A tyrosine sits in a loop beside the helices of the intestinal-like fatty acid-binding protein (isoform X2) of Microcaecilia unicolor, offering a broad aromatic ring to the nanobody designed against it here. All structures and binding outcomes that follow were computed, not measured.

Target: MSFDGTWKVDRSDNYEKFLEKMGVDEEKRKLAAHDNMKLKIKQNGKQFSVHESSVYGSVNYFLDNTFQFEVDIDVLLVGEWTLNGAKMEGEFTRQDNKKVLKTTREIVGGELVQTYLYEGVKATRIFKRE

Starting nanobody: QVQLVETGGGLVQAGGSLRLSCATSGFNIALLRSGWYRQAPGKERELVASITSSGITNYADSVKGRFTISRDNAKNTISLEMNSLKPDDTAVYYCNIRGFPFRGGLNWGQGTQVTVSS

Residues are numbered sequentially along each chain, not by an antibody scheme. The tyrosine is the target's Y56, which the starting nanobody contacted through CDR1 and CDR3. Each substitution was made in the current lead, initially this starting design.

The first candidate, F102S in CDR3, came out behind in the prediction. The phenylalanine had nestled among the target's F18, L19, M22, F69, V71, L101 and Y116, and with serine no reliable binding arrangement emerged. A small polar side chain probably left this largely hydrophobic pocket unfilled.

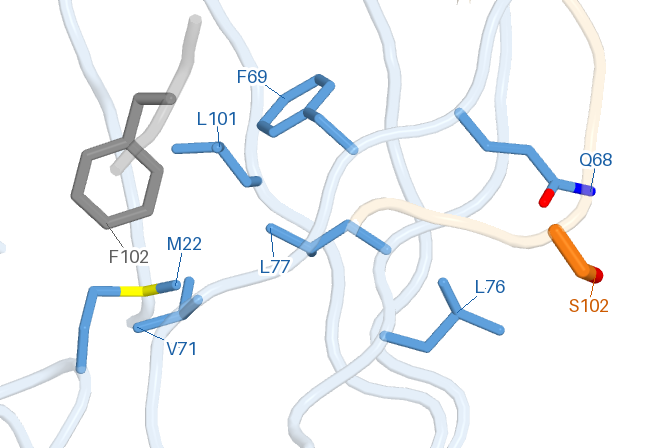
F102S is shown near target M22, F69, V71 and L101, with the old side chain gray, the new one orange and target residues blue. The close-ups each come from a single predicted structure, whose polar contacts are dashed; the text follows the consensus of the predictions, so the two can differ.

F100N, also in CDR3, finished about level with the current lead and was not kept. Phenylalanine had rested against the target's Y56 and V59, whereas asparagine reached only Y56. Elsewhere, the binder's Q3 picked up V59 and its R33 gained a salt bridge to target D72, which may have offset the loss.

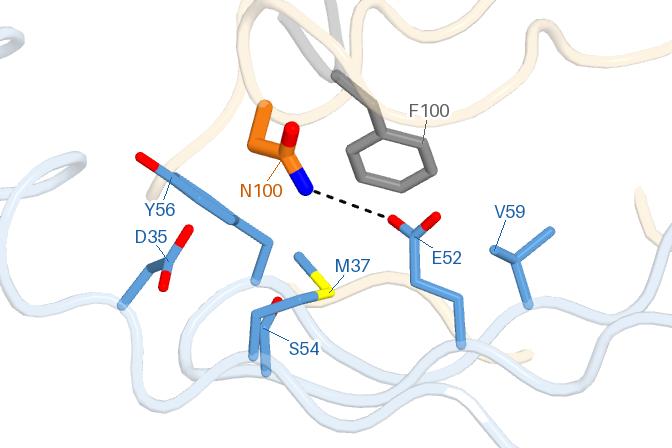
F100N is shown with target E52, S54, Y56 and V59.

With L31P in CDR1, the prediction fell far behind. The binder's leucine had packed against the target's own L31 and Y56, and the proline variant could not be placed with confidence. Proline shortens the hydrophobic reach and restricts the backbone, and either effect could have been responsible.

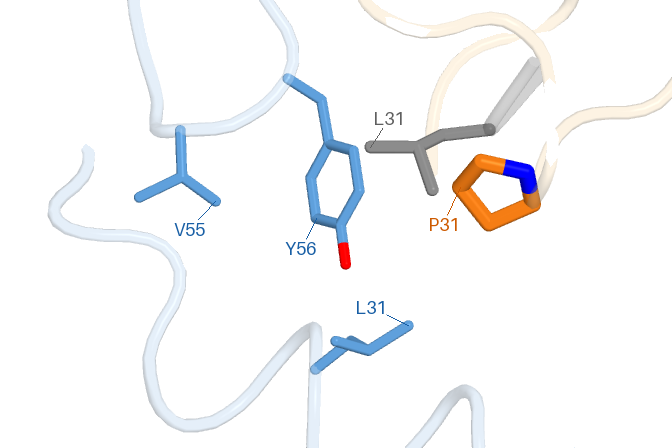
Binder substitution L31P is shown with target L31, V55 and Y56.

G104P in CDR3 came out ahead in the prediction and became the current lead. Glycine had only grazed the target's Y61, F67 and F69, but the proline ring lay against Y61 and F67. Proline pairs well with aromatic faces and may also have steadied the loop. The gain came although the binder's Q3 lost its hydrogen bond to the backbone of target S58.

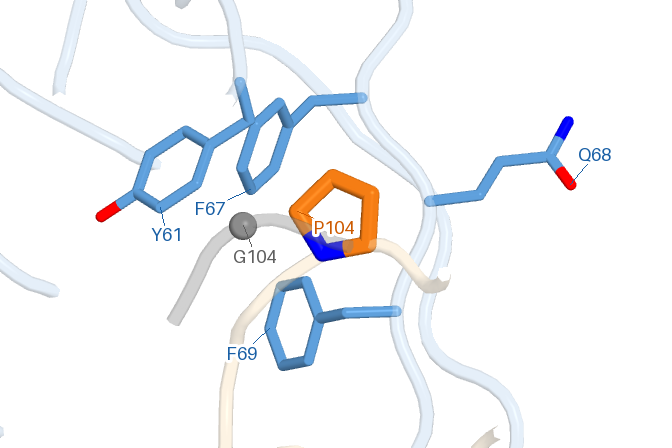
G104P is shown with target Y61, F67 and F69.

The next candidate combined G26L and R33S in CDR1, and it trailed in the prediction. Leucine preserved the backbone hydrogen bond to target S58, while serine traded a salt bridge with target D74 for a hydrogen bond to D72. The nanobody also shifted: its N28 and F100 stopped packing on Y56, and F100 moved to the target's L19, V24 and V71. Neither substitution could be blamed individually.

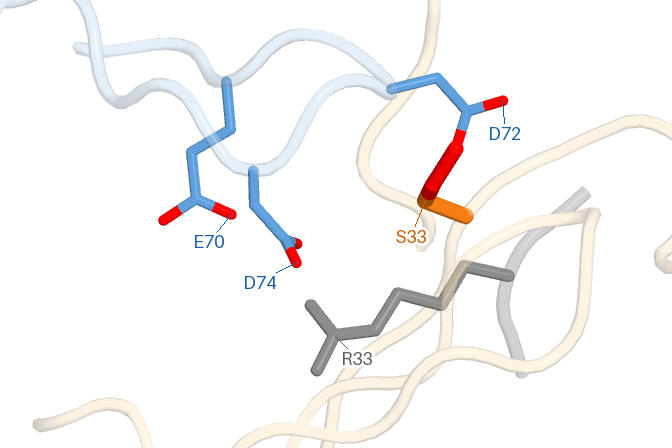
R33S is shown with target E70, D72 and D74.

R33Y moved ahead in the prediction and was carried forward. In place of arginine's salt bridge to target D74, tyrosine packed against the target's K28 and I73 and hydrogen-bonded to K28. A ring with a polar tip plausibly suited this mixed surface better than a charge did. The binder's Q3 regained its bond to S58, its R98 reached I73, and its F102 formed a backbone hydrogen bond with target E70 while losing touch with L101.

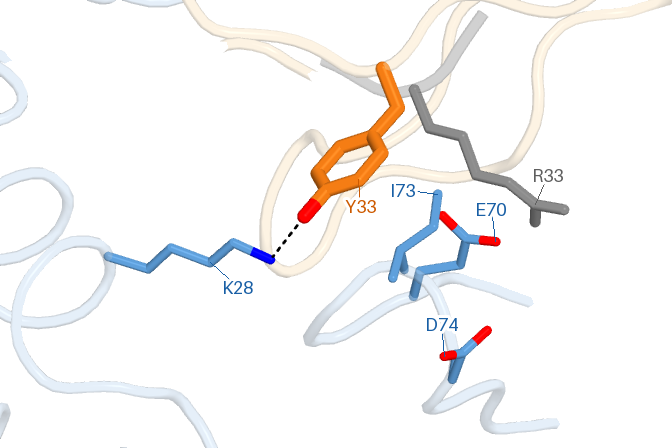
R33Y is shown with target K28, E70, I73 and D74.

G26T left the candidate far behind in the prediction. Glycine had made a backbone hydrogen bond with target S58, and threonine yielded no dependable model of the complex. Leucine had retained that bond in the earlier pair, so the difficulty may have been threonine's branching close to the backbone rather than the mere presence of a side chain.

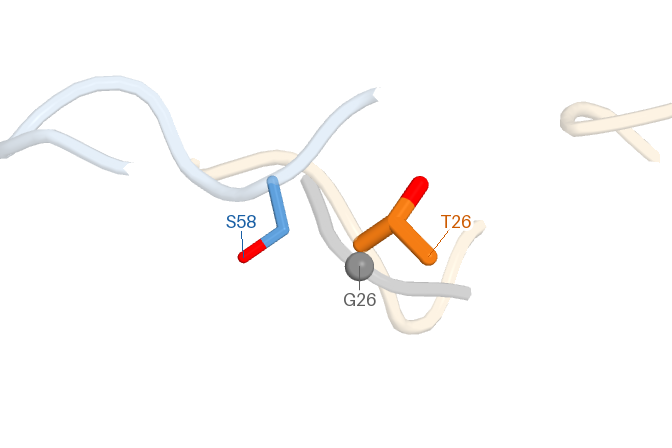
G26T is shown with target S58.

R98G, in CDR3, also lagged by a wide margin. Arginine had formed a salt bridge with target E70 and packed on I73, and without it the predicted placement became uncertain. Glycine supplies neither the charge nor the long aliphatic stem that appeared to suit this spot.

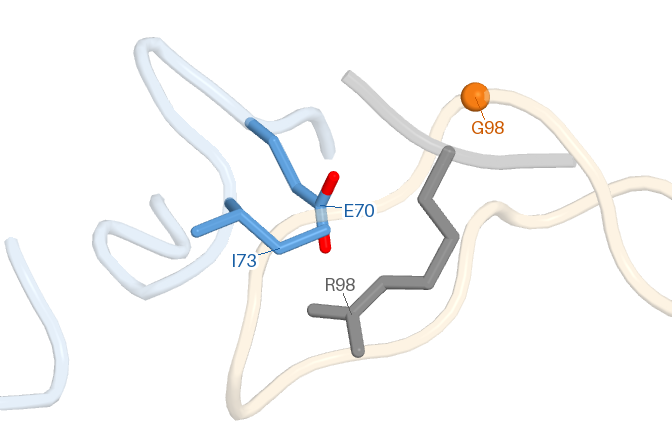
R98G is shown with target E70 and I73.

Y33R and F102Y together came out far behind in the prediction. The restored arginine recovered its salt bridge to target D74 but gave up K28 and I73. Phenylalanine had contacted the target's Y15, F18, L19, F69, V71 and Y116, whereas tyrosine kept only Y116, and the backbone bonds from binder positions 102 and 103 to E70 disappeared as the nanobody shifted. A hydroxyl may be awkward to bury in this pocket, but the pair also undid a favorable substitution, so its separate cost remained unknown.

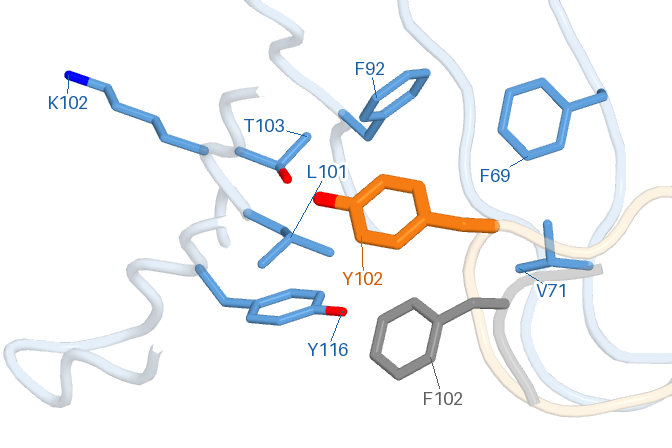
F102Y is shown with target F69, V71, L101 and Y116.

The prediction for N28I, in CDR1, dropped well below that for the current lead. Asparagine had hydrogen-bonded to the backbone of target V55, while also packing on Y56 and pairing with its backbone. No convincing complex was obtained with isoleucine, whose side chain cannot make hydrogen bonds and probably suited the exposed loop backbone poorly.

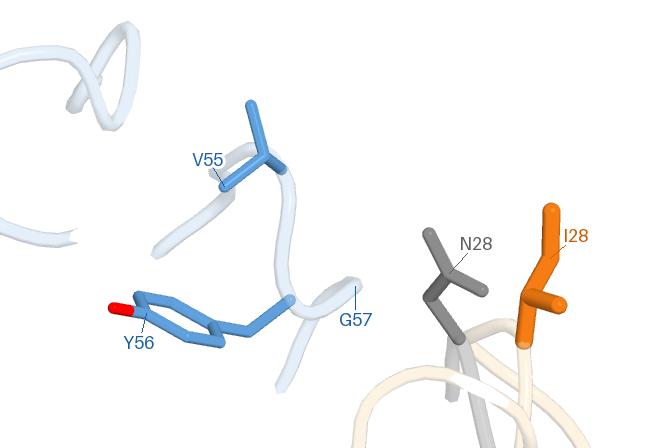
N28I is shown with target V55, Y56 and G57.

G99N in CDR3 likewise ended far behind. Glycine had scarcely brushed the target's E70 and I73, yet the asparagine variant had no well-defined position on the target. Lost contacts did not explain this; the loop may have needed glycine's small size or backbone freedom.

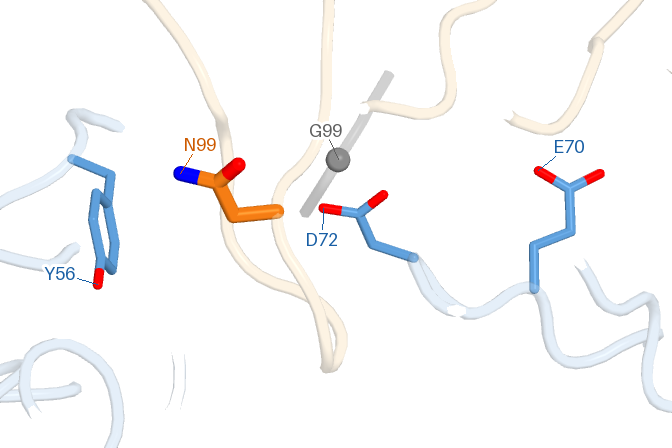
G99N is shown with target Y56, E70 and D72.

R103S and G105R, both in CDR3, came out ahead in the prediction, and the pair entered the current lead. At 103, arginine had by then been packing on target V59; serine instead hydrogen-bonded to E52 and kept the backbone bond to E70. At 105, a glycine that hardly met target Q68 became an arginine that lay along E70 and formed a salt bridge with it. Both new side chains complemented acidic residues, although this candidate could not divide the credit between them.

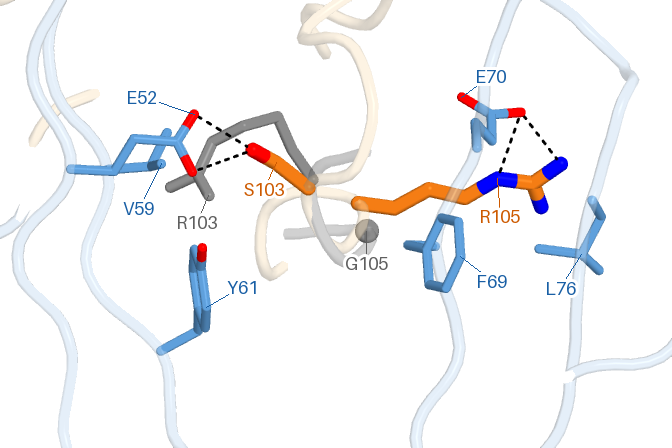
R103S and G105R are shown with target E52, V59, Y61 and E70.

L32I, in CDR1, put the candidate far behind in the prediction. Both isomers packed on target Y56, but with isoleucine the binder's F100 lost G57 and V59, and its P101 left Y56. New contacts from the binder's Y33, P101 and F102 to the target's K28, A32 and L101, respectively, did not compensate. Moving the branch point may have disturbed how CDR1 and CDR3 fitted together around Y56.

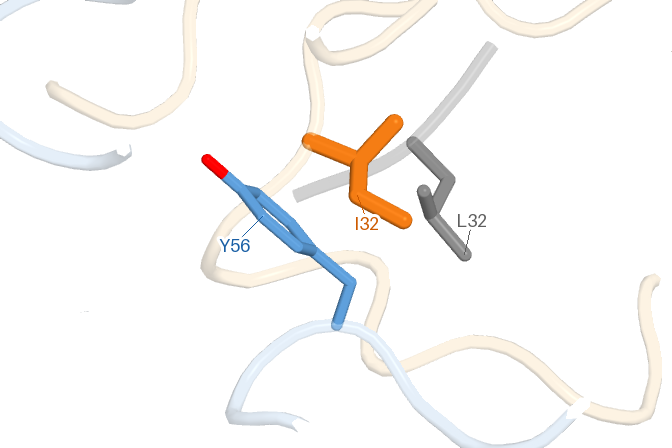
L32I is shown with target Y56.

S103W fell a long way behind as well. Serine had bonded to target E52 through its side chain and to E70 through its backbone, and tryptophan gave no trustworthy arrangement. Since the long but flexible arginine had been accommodated here, the rigid bulk of the indole was a likelier obstacle than length alone.

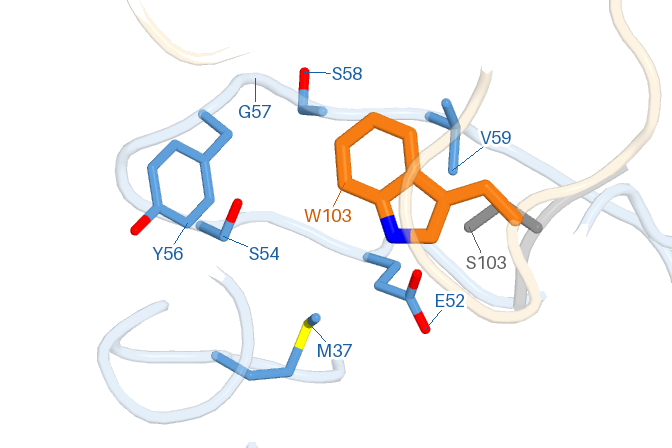
S103W is shown with target M37, E52, S54 and V59.

R105Y came out behind in the prediction. Tyrosine still packed against target E70 but could not reproduce arginine's salt bridge, which suggested that the positive charge itself contributed at this position.

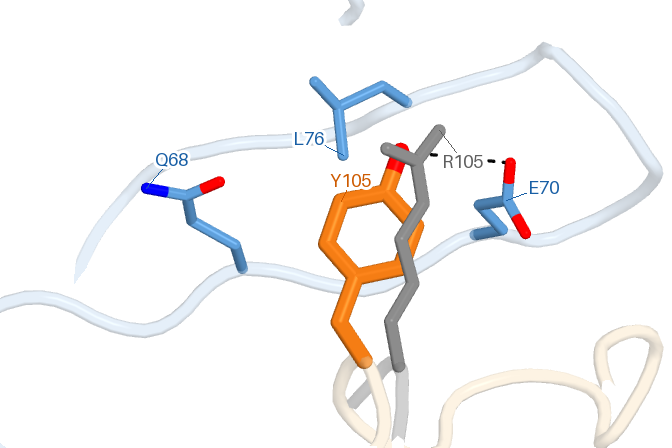
R105Y is shown with target Q68, E70 and L76.

The best design overall carried R33Y, R103S, G104P and G105R. It came out far ahead of the starting nanobody in the prediction, with a confidently modelled interface.

Final nanobody: QVQLVETGGGLVQAGGSLRLSCATSGFNIALLYSGWYRQAPGKERELVASITSSGITNYADSVKGRFTISRDNAKNTISLEMNSLKPDDTAVYYCNIRGFPFSPRLNWGQGTQVTVSS

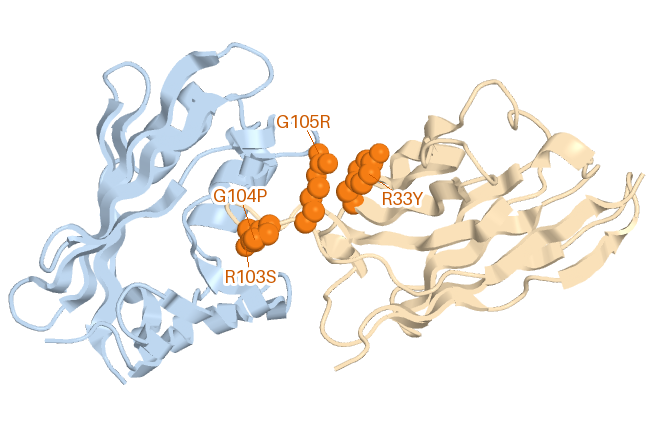
The final complex is shown with the target pale blue, the binder pale orange and the side chains that differ from the start as orange spheres.

Against this target, the predictions favored a hydrophobic anchor flanked by well-matched polar contacts. Phenylalanine at binder position 102 occupied the pocket lined by the target's F18, L19, F69 and V71, and proline at 104 met Y61 and F67. The target's Y56 was best served by leucines at 31 and 32 and by asparagine at 28, which also bonded to the loop backbone; position 100 was more forgiving, accepting asparagine for phenylalanine. Arginines at 98 and 105 matched target E70, serine at 103 matched E52, and tyrosine at 33 covered I73.

The predictions disfavored a small polar residue in the pocket, loss of either of those arginines, a bulky ring at 103 and proline at 31. They also went against branching next to the backbone at 26, 28 and 32, and favored leaving the glycines at 26 and 99 in place.